# Reshaping a helical minibinder against a PIN-family toxin

The starting design was a 64-residue minibinder that laid its second helix across a putative PIN-family toxin, part of a toxin-antitoxin system from Burkholderiales genera incertae sedis.

Target sequence: MTPAPLPAVVLDTNVLLDWLVFRDPEVLHIADAVTSGRLCWIATHSMRDELERVLTYEWIAARQPDSLHIAAIWERYAHTQEPPAPRAPMRCGDPDDQKFIDLAVARGAQWLLTKDRELLKLAKRARLRGVAVLRPADWQDSAADPRSGSQGAEQ

Starting binder: GKMEEKLYERILQILMEPAALVKALKDGSSSGVDKAEYDAMDAAIGFVEYQTQKKLRKARKRNQ

Computed backbone of the complex, before any changes:
Amino acid sequence: MTPAPLPAVVLDTNVLLDWLVFRDPEVLHIADAVTSGRLCWIATHSMRDELERVLTYEWIAARQPDSLHIAAIWERYAHTQEPPAPRAPMRCGDPDDQKFIDLAVARGAQWLLTKDRELLKLAKRARLRGVAVLRPADWQDSAADPRSGSQGAEQ
Amino acid sequence: GKMEEKLYERILQILMEPAALVKALKDGSSSGVDKAEYDAMDAAIGFVEYQTQKKLRKARKRNQ
């Protein structure tokens, strides 16, 4: 019997900053799920490029982010996707963020985790495609409502 | 327009002061609970910087 597929998550850049730079406790449960192998974090080269650019912004850079650690975390845990995802059938009001919803829809991610209002506005349309767009604080690791069809427990 | 760009640039300048104050609070804290709250405040400042930089990029593109 093959194990159930690991649920995929797309993380926007601010969630990564909260995890890797600011150590915001609101994202620790997500970081733990990724690093313990309970979530499959998927990403693209374009998202990596954005992270590298954002790490140079004045106040973010002033926190002296550990760039070697950040690179090691990305290398170990981010599953970089090829080829580039086709455009999703919904449009984000911020074109710079379109890549996140495109990837989530194209690869069937269970979640897109973001604090960005323009991405959160897509939640209803994304849900019709099987993608839950949530704030990090609203994401729950333990399933109060387990996914349908799981056969992990003996009767 | 150019006024929009100037307002975004002003927000980024103003962020220097609250960022420095939150850092001072974090450096003086001995409580784990207080430190977590100050980390959350610091992340909020970073979010404002991140969002403002995105809007500034878009405004500059419109004004090319």
């Amino acid at each position: 019997m093959t194990p159930a597929p690991l649920p995929a998550v797309v993380l926007d850049t601010n969630v990564l900053l909260d995890w890797l730079v600011f150590r915001d406790p609101e994202v620790l449960h997500i970081a733990d799920a990724v690093t313990s192998g309970r979530l499959c974090w998927i990403a693209t080269h374009s998202m990596r490029d954005e992270l590298e650019r954002v790490l140079t912004y004045e106040w973010i850079a002033a926190r002296q982010p550990d760039s070697l650690h950040i690179a090691a975390i990305w290398e170990r845990y981010a599953h970089t996707q090829e080829p580039p995802a086709p455009r999703a059938p919904m449009r984000c009001g911020d074109p710079d963020d379109q890549k996140f919803i495109d990837l989530a829809v194209a690869r069937g991610a269970q979640w897109l985790l973001t604090k960005d209002r323009e991405l959160l506005k897509l939640a209803k349309r994304a849900r019709l495609r099987g993608v839950a767009v949530l704030r990090p604080a609203d994401w729950q690791d333990s399933a109060a409502d387990p996914r349908s069809g799981s056969q992990g427990a003996e009767q | 327009g150019k006024m929009e760009e100037k307002l975004y640039e002003r927000i980024l300048q103003i962020l220097m002061e609250p960022a420095a104050l939150v850092k001072a609070l974090k450096d003086g804290s001995s409580s784990g609970v207080d430190k977590a709250e100050y980390d959350a405040m610091d992340a909020a400042i970073g979010f404002v910087e991140y969002q403002t930089q995105k809007k500034l990029r878009k405004a500059r593109k419109r004004n090319q």

Midway along helix 2, binder Phe47 and Tyr50 met the surface around target Asn14. Further on, binder Lys54, Arg57 and Lys61 paired with a cluster of target aspartates, while Met16 and Ala19 of helix 1 leaned on target Trp59. All structures and effects on binding here were computed, not measured. Each mutant was built on the working design, the best one so far.

## A43W and Y50N

Binder Ala43 lay against target Phe22 and Asp24, while Tyr50 covered target Thr13, Asn14 and Val54 and hydrogen-bonded to target Glu50. With both replacements, the modelled complex seemed more loosely bound. No reliable pose emerged; crowding at 43 or losing the ring at 50 could have been responsible.

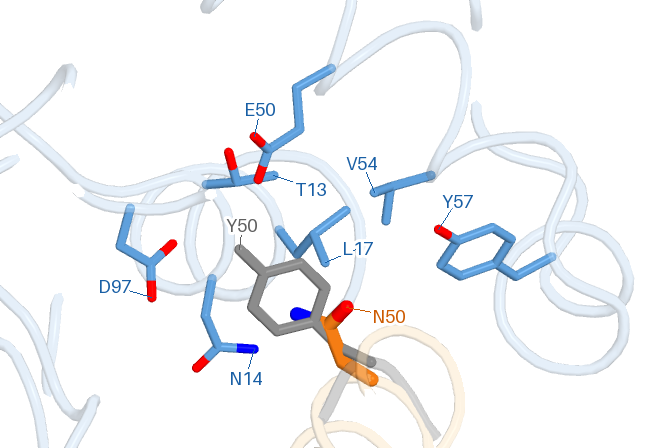
Y50N, overlaid on the earlier pose, with the old side chain gray, the new one orange, and target residues including Thr13, Asn14 and Val54 blue. Throughout, dashed lines are the polar contacts of just the one model drawn; the text follows the consensus of the predictions, so the two can differ.

## A19Y, D42Q and Y50D

Binder Ala19 touched target Trp59, Asp42 paired with target Arg63, and Tyr50 occupied the central patch. This mutant was predicted to bind worse and could not be placed with confidence. Burying a carboxylate in place of a ring is probably costly, although the other replacements may have contributed.

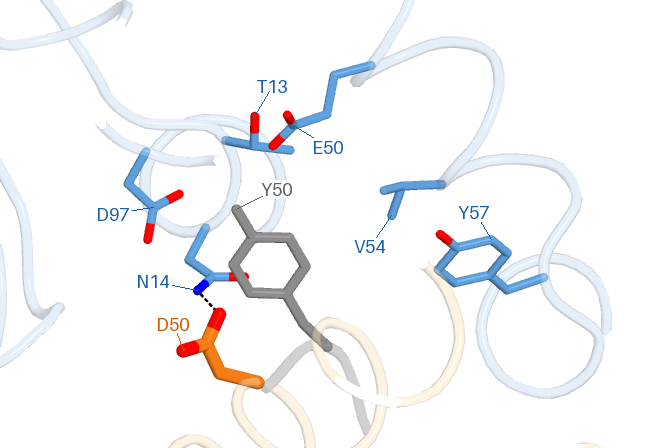
Y50D beside target Thr13, Asn14, Glu50 and Val54.

## A40Y

Binder Ala40, on helix 2, only grazed target Asp24. Against the starting design, A40Y was computed to be far stronger, and it became the working design.

Tyr40 rested on target Pro25, and binder Asp39 reached target Arg23. Binder Glu49 traded its contact with target Tyr57 and hydrogen bonds to the target backbone at Glu58 and Trp59 for a salt bridge with target Arg63. The gain may have owed as much to this resettling as to the ring.

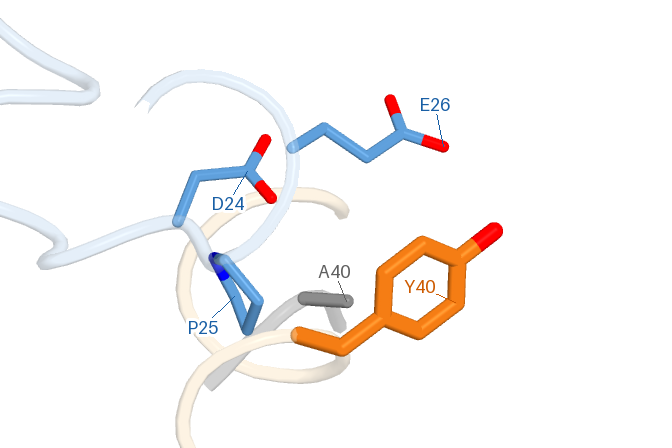
A40Y with target Asp24, Pro25 and Glu26.

## Y50R

Binder Tyr50 now touched target Leu17 and Trp59 as well as its earlier partners. After Y50R, the predicted affinity was far lower, with no dependable pose. A flexible, charged side chain presumably suited this largely nonpolar patch poorly.

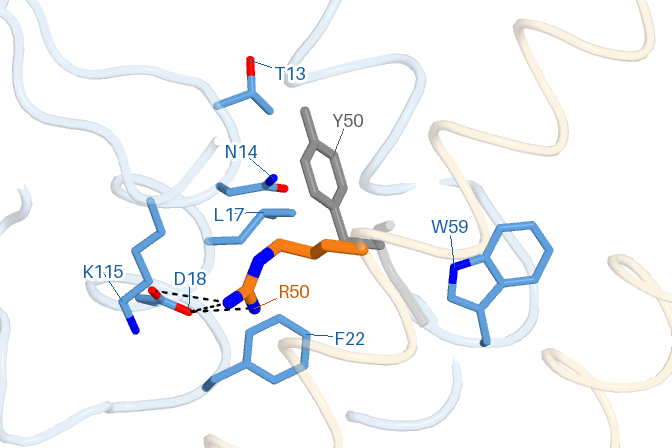
Y50R among target Thr13, Asn14, Leu17 and Trp59.

## A36V and G46L

On helix 2, Ala36 brushed target Pro25, and Gly46 lay just within reach of target Phe22, Trp59 and Arg63. In the model, the pair left the binder far worse at binding. The placement was uncertain, but leucine may have been too bulky where glycine let the helix approach closely. Neither replacement was tested alone.

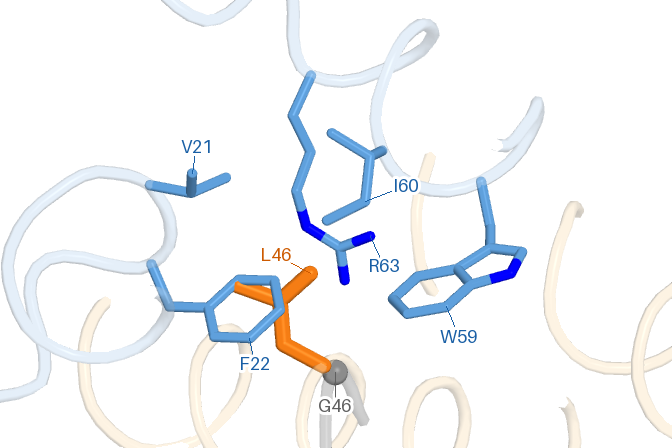
G46L, overlaid on the earlier pose, near target Phe22, Trp59 and Arg63.

## E49V

Binder Glu49 lay against target Trp59 and paired with target Arg63. With E49V, the predicted complex seemed much more loosely bound. Valine still touched the tryptophan, but the salt bridge vanished, and binder Asp42 also lost contacts with that arginine. The carboxylate therefore seemed to supply something that packing could not.

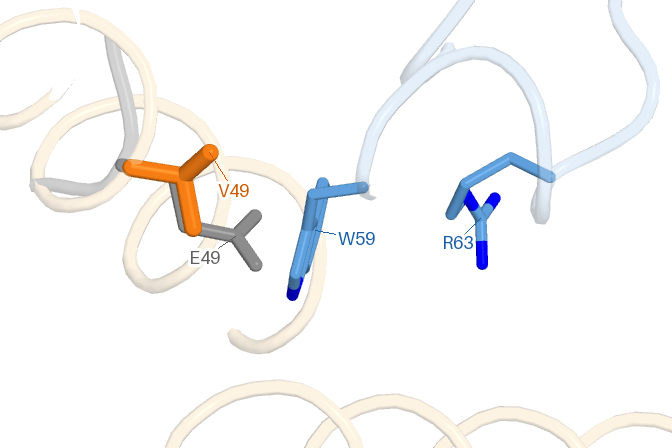
E49V with target Trp59 and Arg63.

## Y40A and A43G

Binder Tyr40 rested on target Pro25, and Ala43 on target Phe22 and Asp24. This mutant was expected to bind far worse, and no convincing pose was found. Undoing the earlier gain might have been enough, though glycine also removes a packing methyl and tends to destabilize helices.

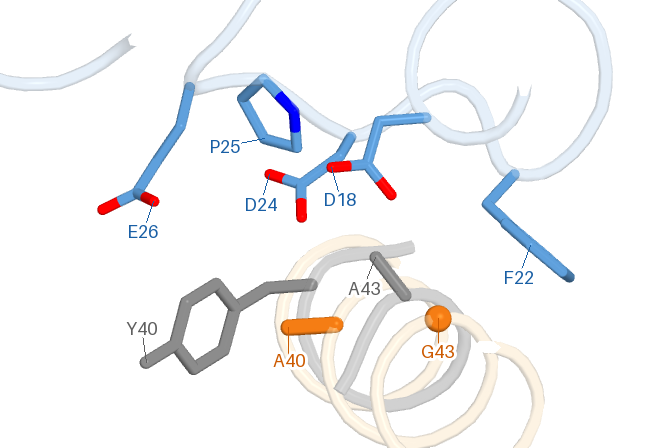
A43G and Y40A near target Phe22, Asp24 and Pro25.

## Y50F and Q53E

Binder Tyr50 hydrogen-bonded to target Glu50, while binder Gln53 touched target Tyr57 and Trp59, hydrogen-bonding to the latter. Compared with the working design, the pair was predicted to be stronger, and both replacements were carried forward.

Phe50 kept the ring's packing without the hydrogen bond, and Glu53 kept glutamine's contacts. The hydroxyl was evidently dispensable, but the contacts did not reveal which replacement brought the gain.

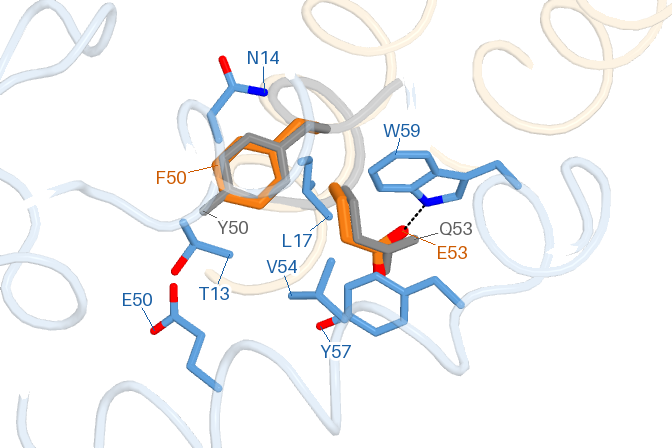
Y50F and Q53E with target Leu17, Glu50, Val54, Tyr57 and Trp59.

## D34S

Binder Asp34, early in helix 2, made no lasting target contact. After D34S, the computed affinity was far lower. Serine made none either, but contacts shifted elsewhere: binder Asp39 moved from target Arg23 to Pro25, and binder Ala43 left target Phe22. No direct contact explained the loss; an effect on how the helix sat was possible.

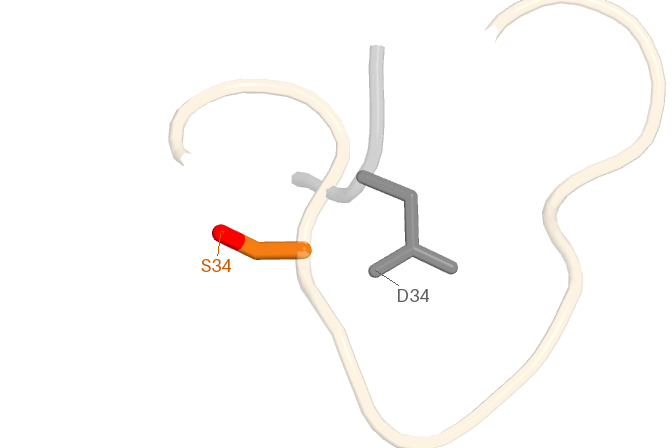
D34S, with no target residue near enough to draw.

## E49R

Binder Glu49 still spanned target Trp59 and Arg63. In the model, E49R left the binder much worse at binding, with no trustworthy pose. Reversing the charge probably turned attraction to the target arginine into repulsion.

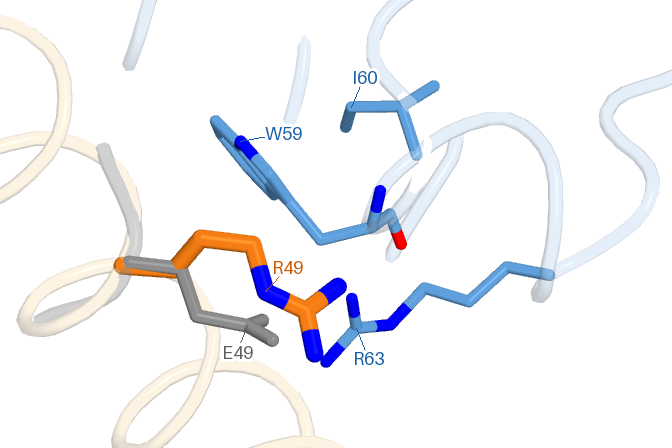
E49R, overlaid on the earlier pose, beside target Trp59, Ile60 and Arg63.

## D39F

Binder Asp39 leaned on target Arg23. With D39F, the modelled complex seemed about as tightly bound, and the working design stayed unchanged. The ring added target Pro25, while binder Lys58 lost its packing against target Asp94, so small effects may have cancelled.

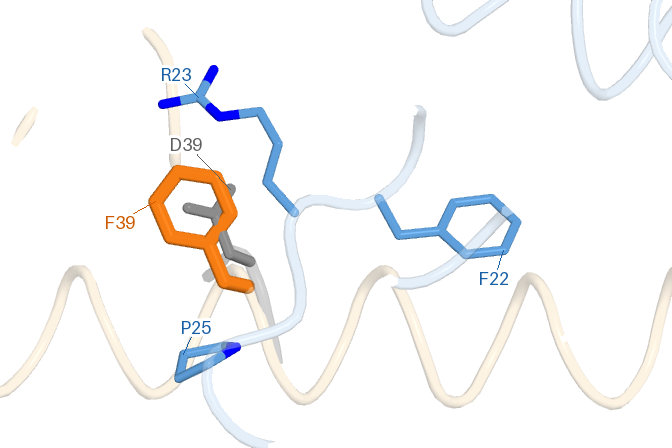
D39F with target Phe22, Arg23 and Pro25.

## A36G, E53D and K58R

Binder Ala36 skimmed target Pro25, Glu53 engaged target Tyr57 and Trp59, and Lys58 paired with target Asp94. This mutant was predicted to bind far worse. Arg58 kept the salt bridge and Gly36 grazed target Arg23, while the shorter Asp53 hydrogen-bonded to target Tyr57 but lost the tryptophan. That loss, or glycine loosening the helix, could account for the result.

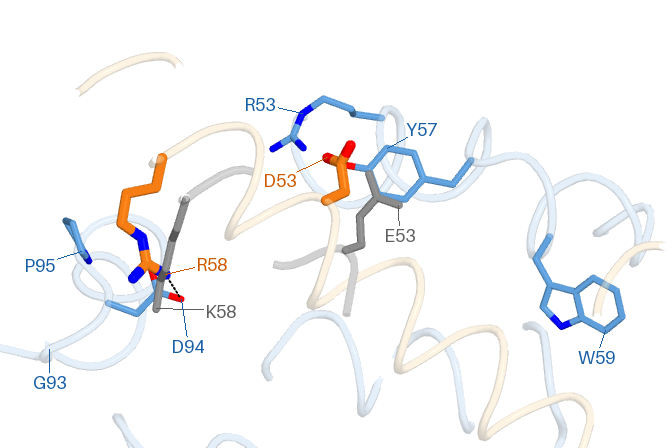
E53D and K58R near target Tyr57, Trp59 and Asp94.

## A36E, D39F and Y40S

Binder Ala36 brushed target Pro25, Asp39 touched target Arg23, and Tyr40 by now lay against target Glu26. Relative to the working design, this mutant was computed to be stronger, and all three replacements were kept.

Glu36 and Phe39 both settled on target Pro25, with Phe39 also retaining target Arg23, while Ser40 made only glancing contacts. Since D39F alone had changed little, the gain apparently needed one or both of its companions, perhaps by shifting coverage of this patch away from position 40.

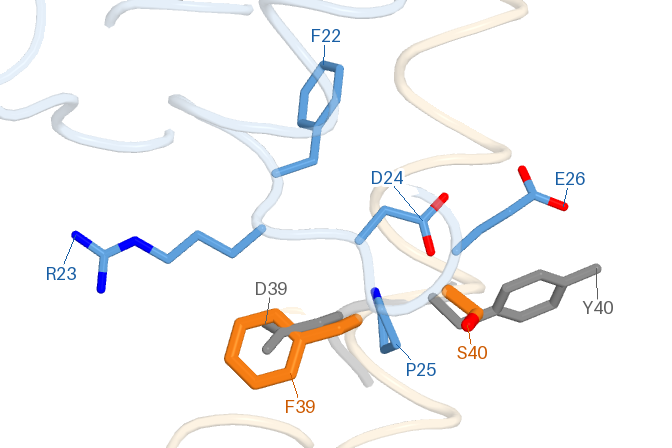
D39F and Y40S along target Phe22 to Glu26.

## F39W and Q51W

Binder Phe39 covered target Arg23 and Pro25, and Gln51 scarcely reached target Asp116. After both became tryptophan, the expected affinity was far lower. Trp39 added target Phe22, Trp51 stayed marginal, and binder Lys58 gained a salt bridge with target Asp96. These contacts did not explain the drop.

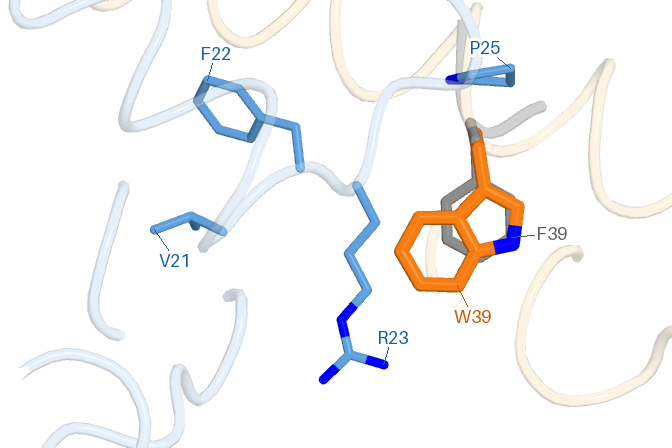
F39W with target Val21, Phe22, Arg23 and Pro25.

## E37T, D42N and F50L

Binder Glu37 had no regular target partner, Asp42 paired with target Arg63, and Phe50 filled the central patch. In the model, these replacements left the binder far worse at binding. Thr37 stayed clear, Asn42 exchanged the salt bridge for hydrogen bonds, and Leu50 lost target Thr13 and Leu17. Both the missing charge and the thinner packing plausibly mattered.

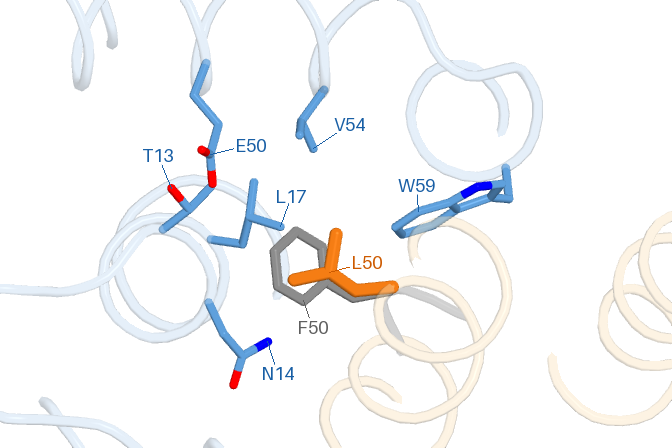
F50L among target Thr13, Asn14, Leu17, Val54 and Trp59.

## K58S

Binder Lys58, late in helix 2, formed a salt bridge with target Asp94. With K58S, the predicted complex seemed about as tightly bound, and the lysine was retained. Serine made no persistent contact, suggesting that this bridge added little, perhaps because binder Lys54 also paired with that aspartate.

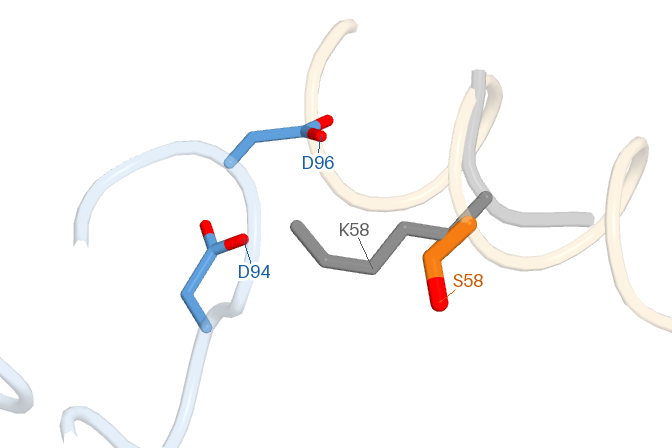
K58S near target Asp94 and Asp96.

## F50G

Binder Phe50 contacted target Thr13, Asn14, Leu17, Val54 and Trp59. The F50G mutant was predicted to bind far worse and could not be reliably placed. Glycine probably left the centre of the interface empty and weakened the helix too.

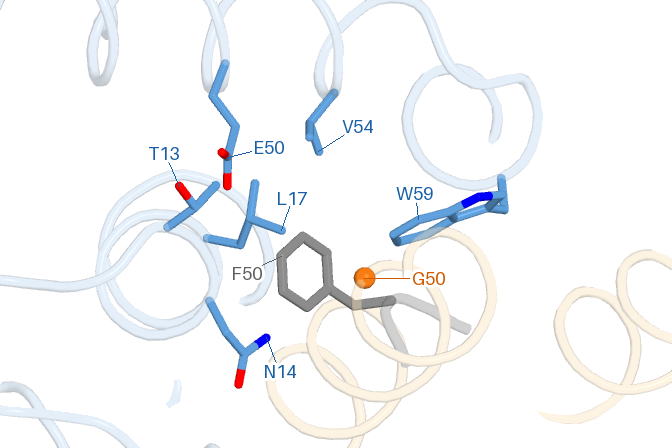
F50G, overlaid on the earlier pose, with target Thr13, Leu17, Val54 and Trp59.

## E36Q, E49I and R57N

Binder Glu36 touched target Pro25, Glu49 paired with target Arg63, and Arg57 bridged to target Asp96 despite the like charge of nearby target Arg53. Against the working design, this mutant was computed to be far weaker.

Gln36 and Asn57 made only faint contacts, and Ile49 kept just target Trp59. Binder Phe50 lost its packing against that tryptophan, and binder Glu53 its hydrogen bond. Losing the charge at 49 echoed E49V, though its share was not isolated.

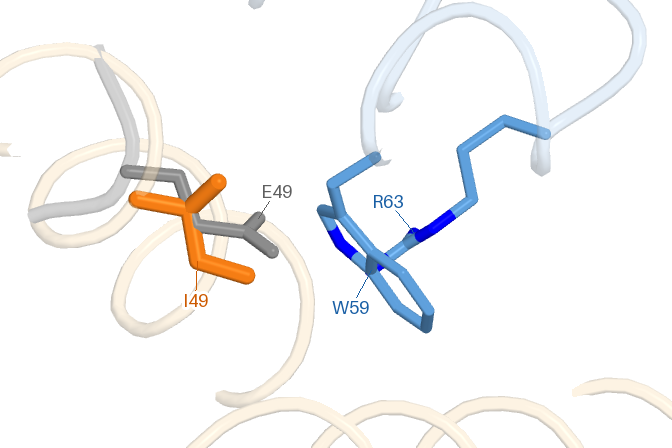
E49I with target Trp59 and Arg63.

## The resulting design

The best design overall carried A36E, D39F, A40S, Y50F and Q53E. It was predicted to bind far better than the start, with a confidently modelled interface.

Final binder: GKMEEKLYERILQILMEPAALVKALKDGSSSGVDKEEYFSMDAAIGFVEFQTEKKLRKARKRNQ

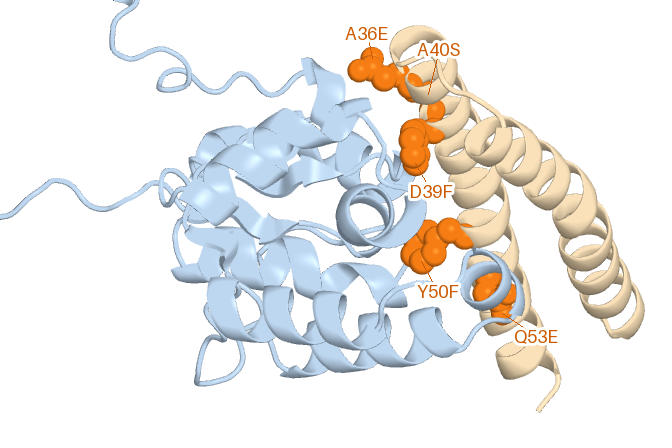
The whole final complex, with the target pale blue, the binder pale orange, and side chains that differ from the start as orange spheres.

## What this target wants

The predictions favored a helix with an aromatic ring at binder position 50, where phenylalanine sufficed, lying against target Leu17, Val54 and Trp59. Around it, they favored acidic residues at 49 and probably 42, facing target Arg63, and a side chain at 53 long enough to hydrogen-bond to target Trp59. They also rewarded covering the patch around target Pro25, with either Tyr40 or the combination of Glu36, Phe39 and Ser40.

Binder Phe47 and the basic Lys54, Arg57 and Lys61 kept their target partners, but none was tested alone; Lys58 appeared dispensable. The predictions argued against small or charged residues at 50, losing the acid at 49, and serine in place of Asp34. Less certainly, since those replacements came with others, they favored keeping Ala43 and Gly46 and avoiding paired tryptophans at 39 and 51.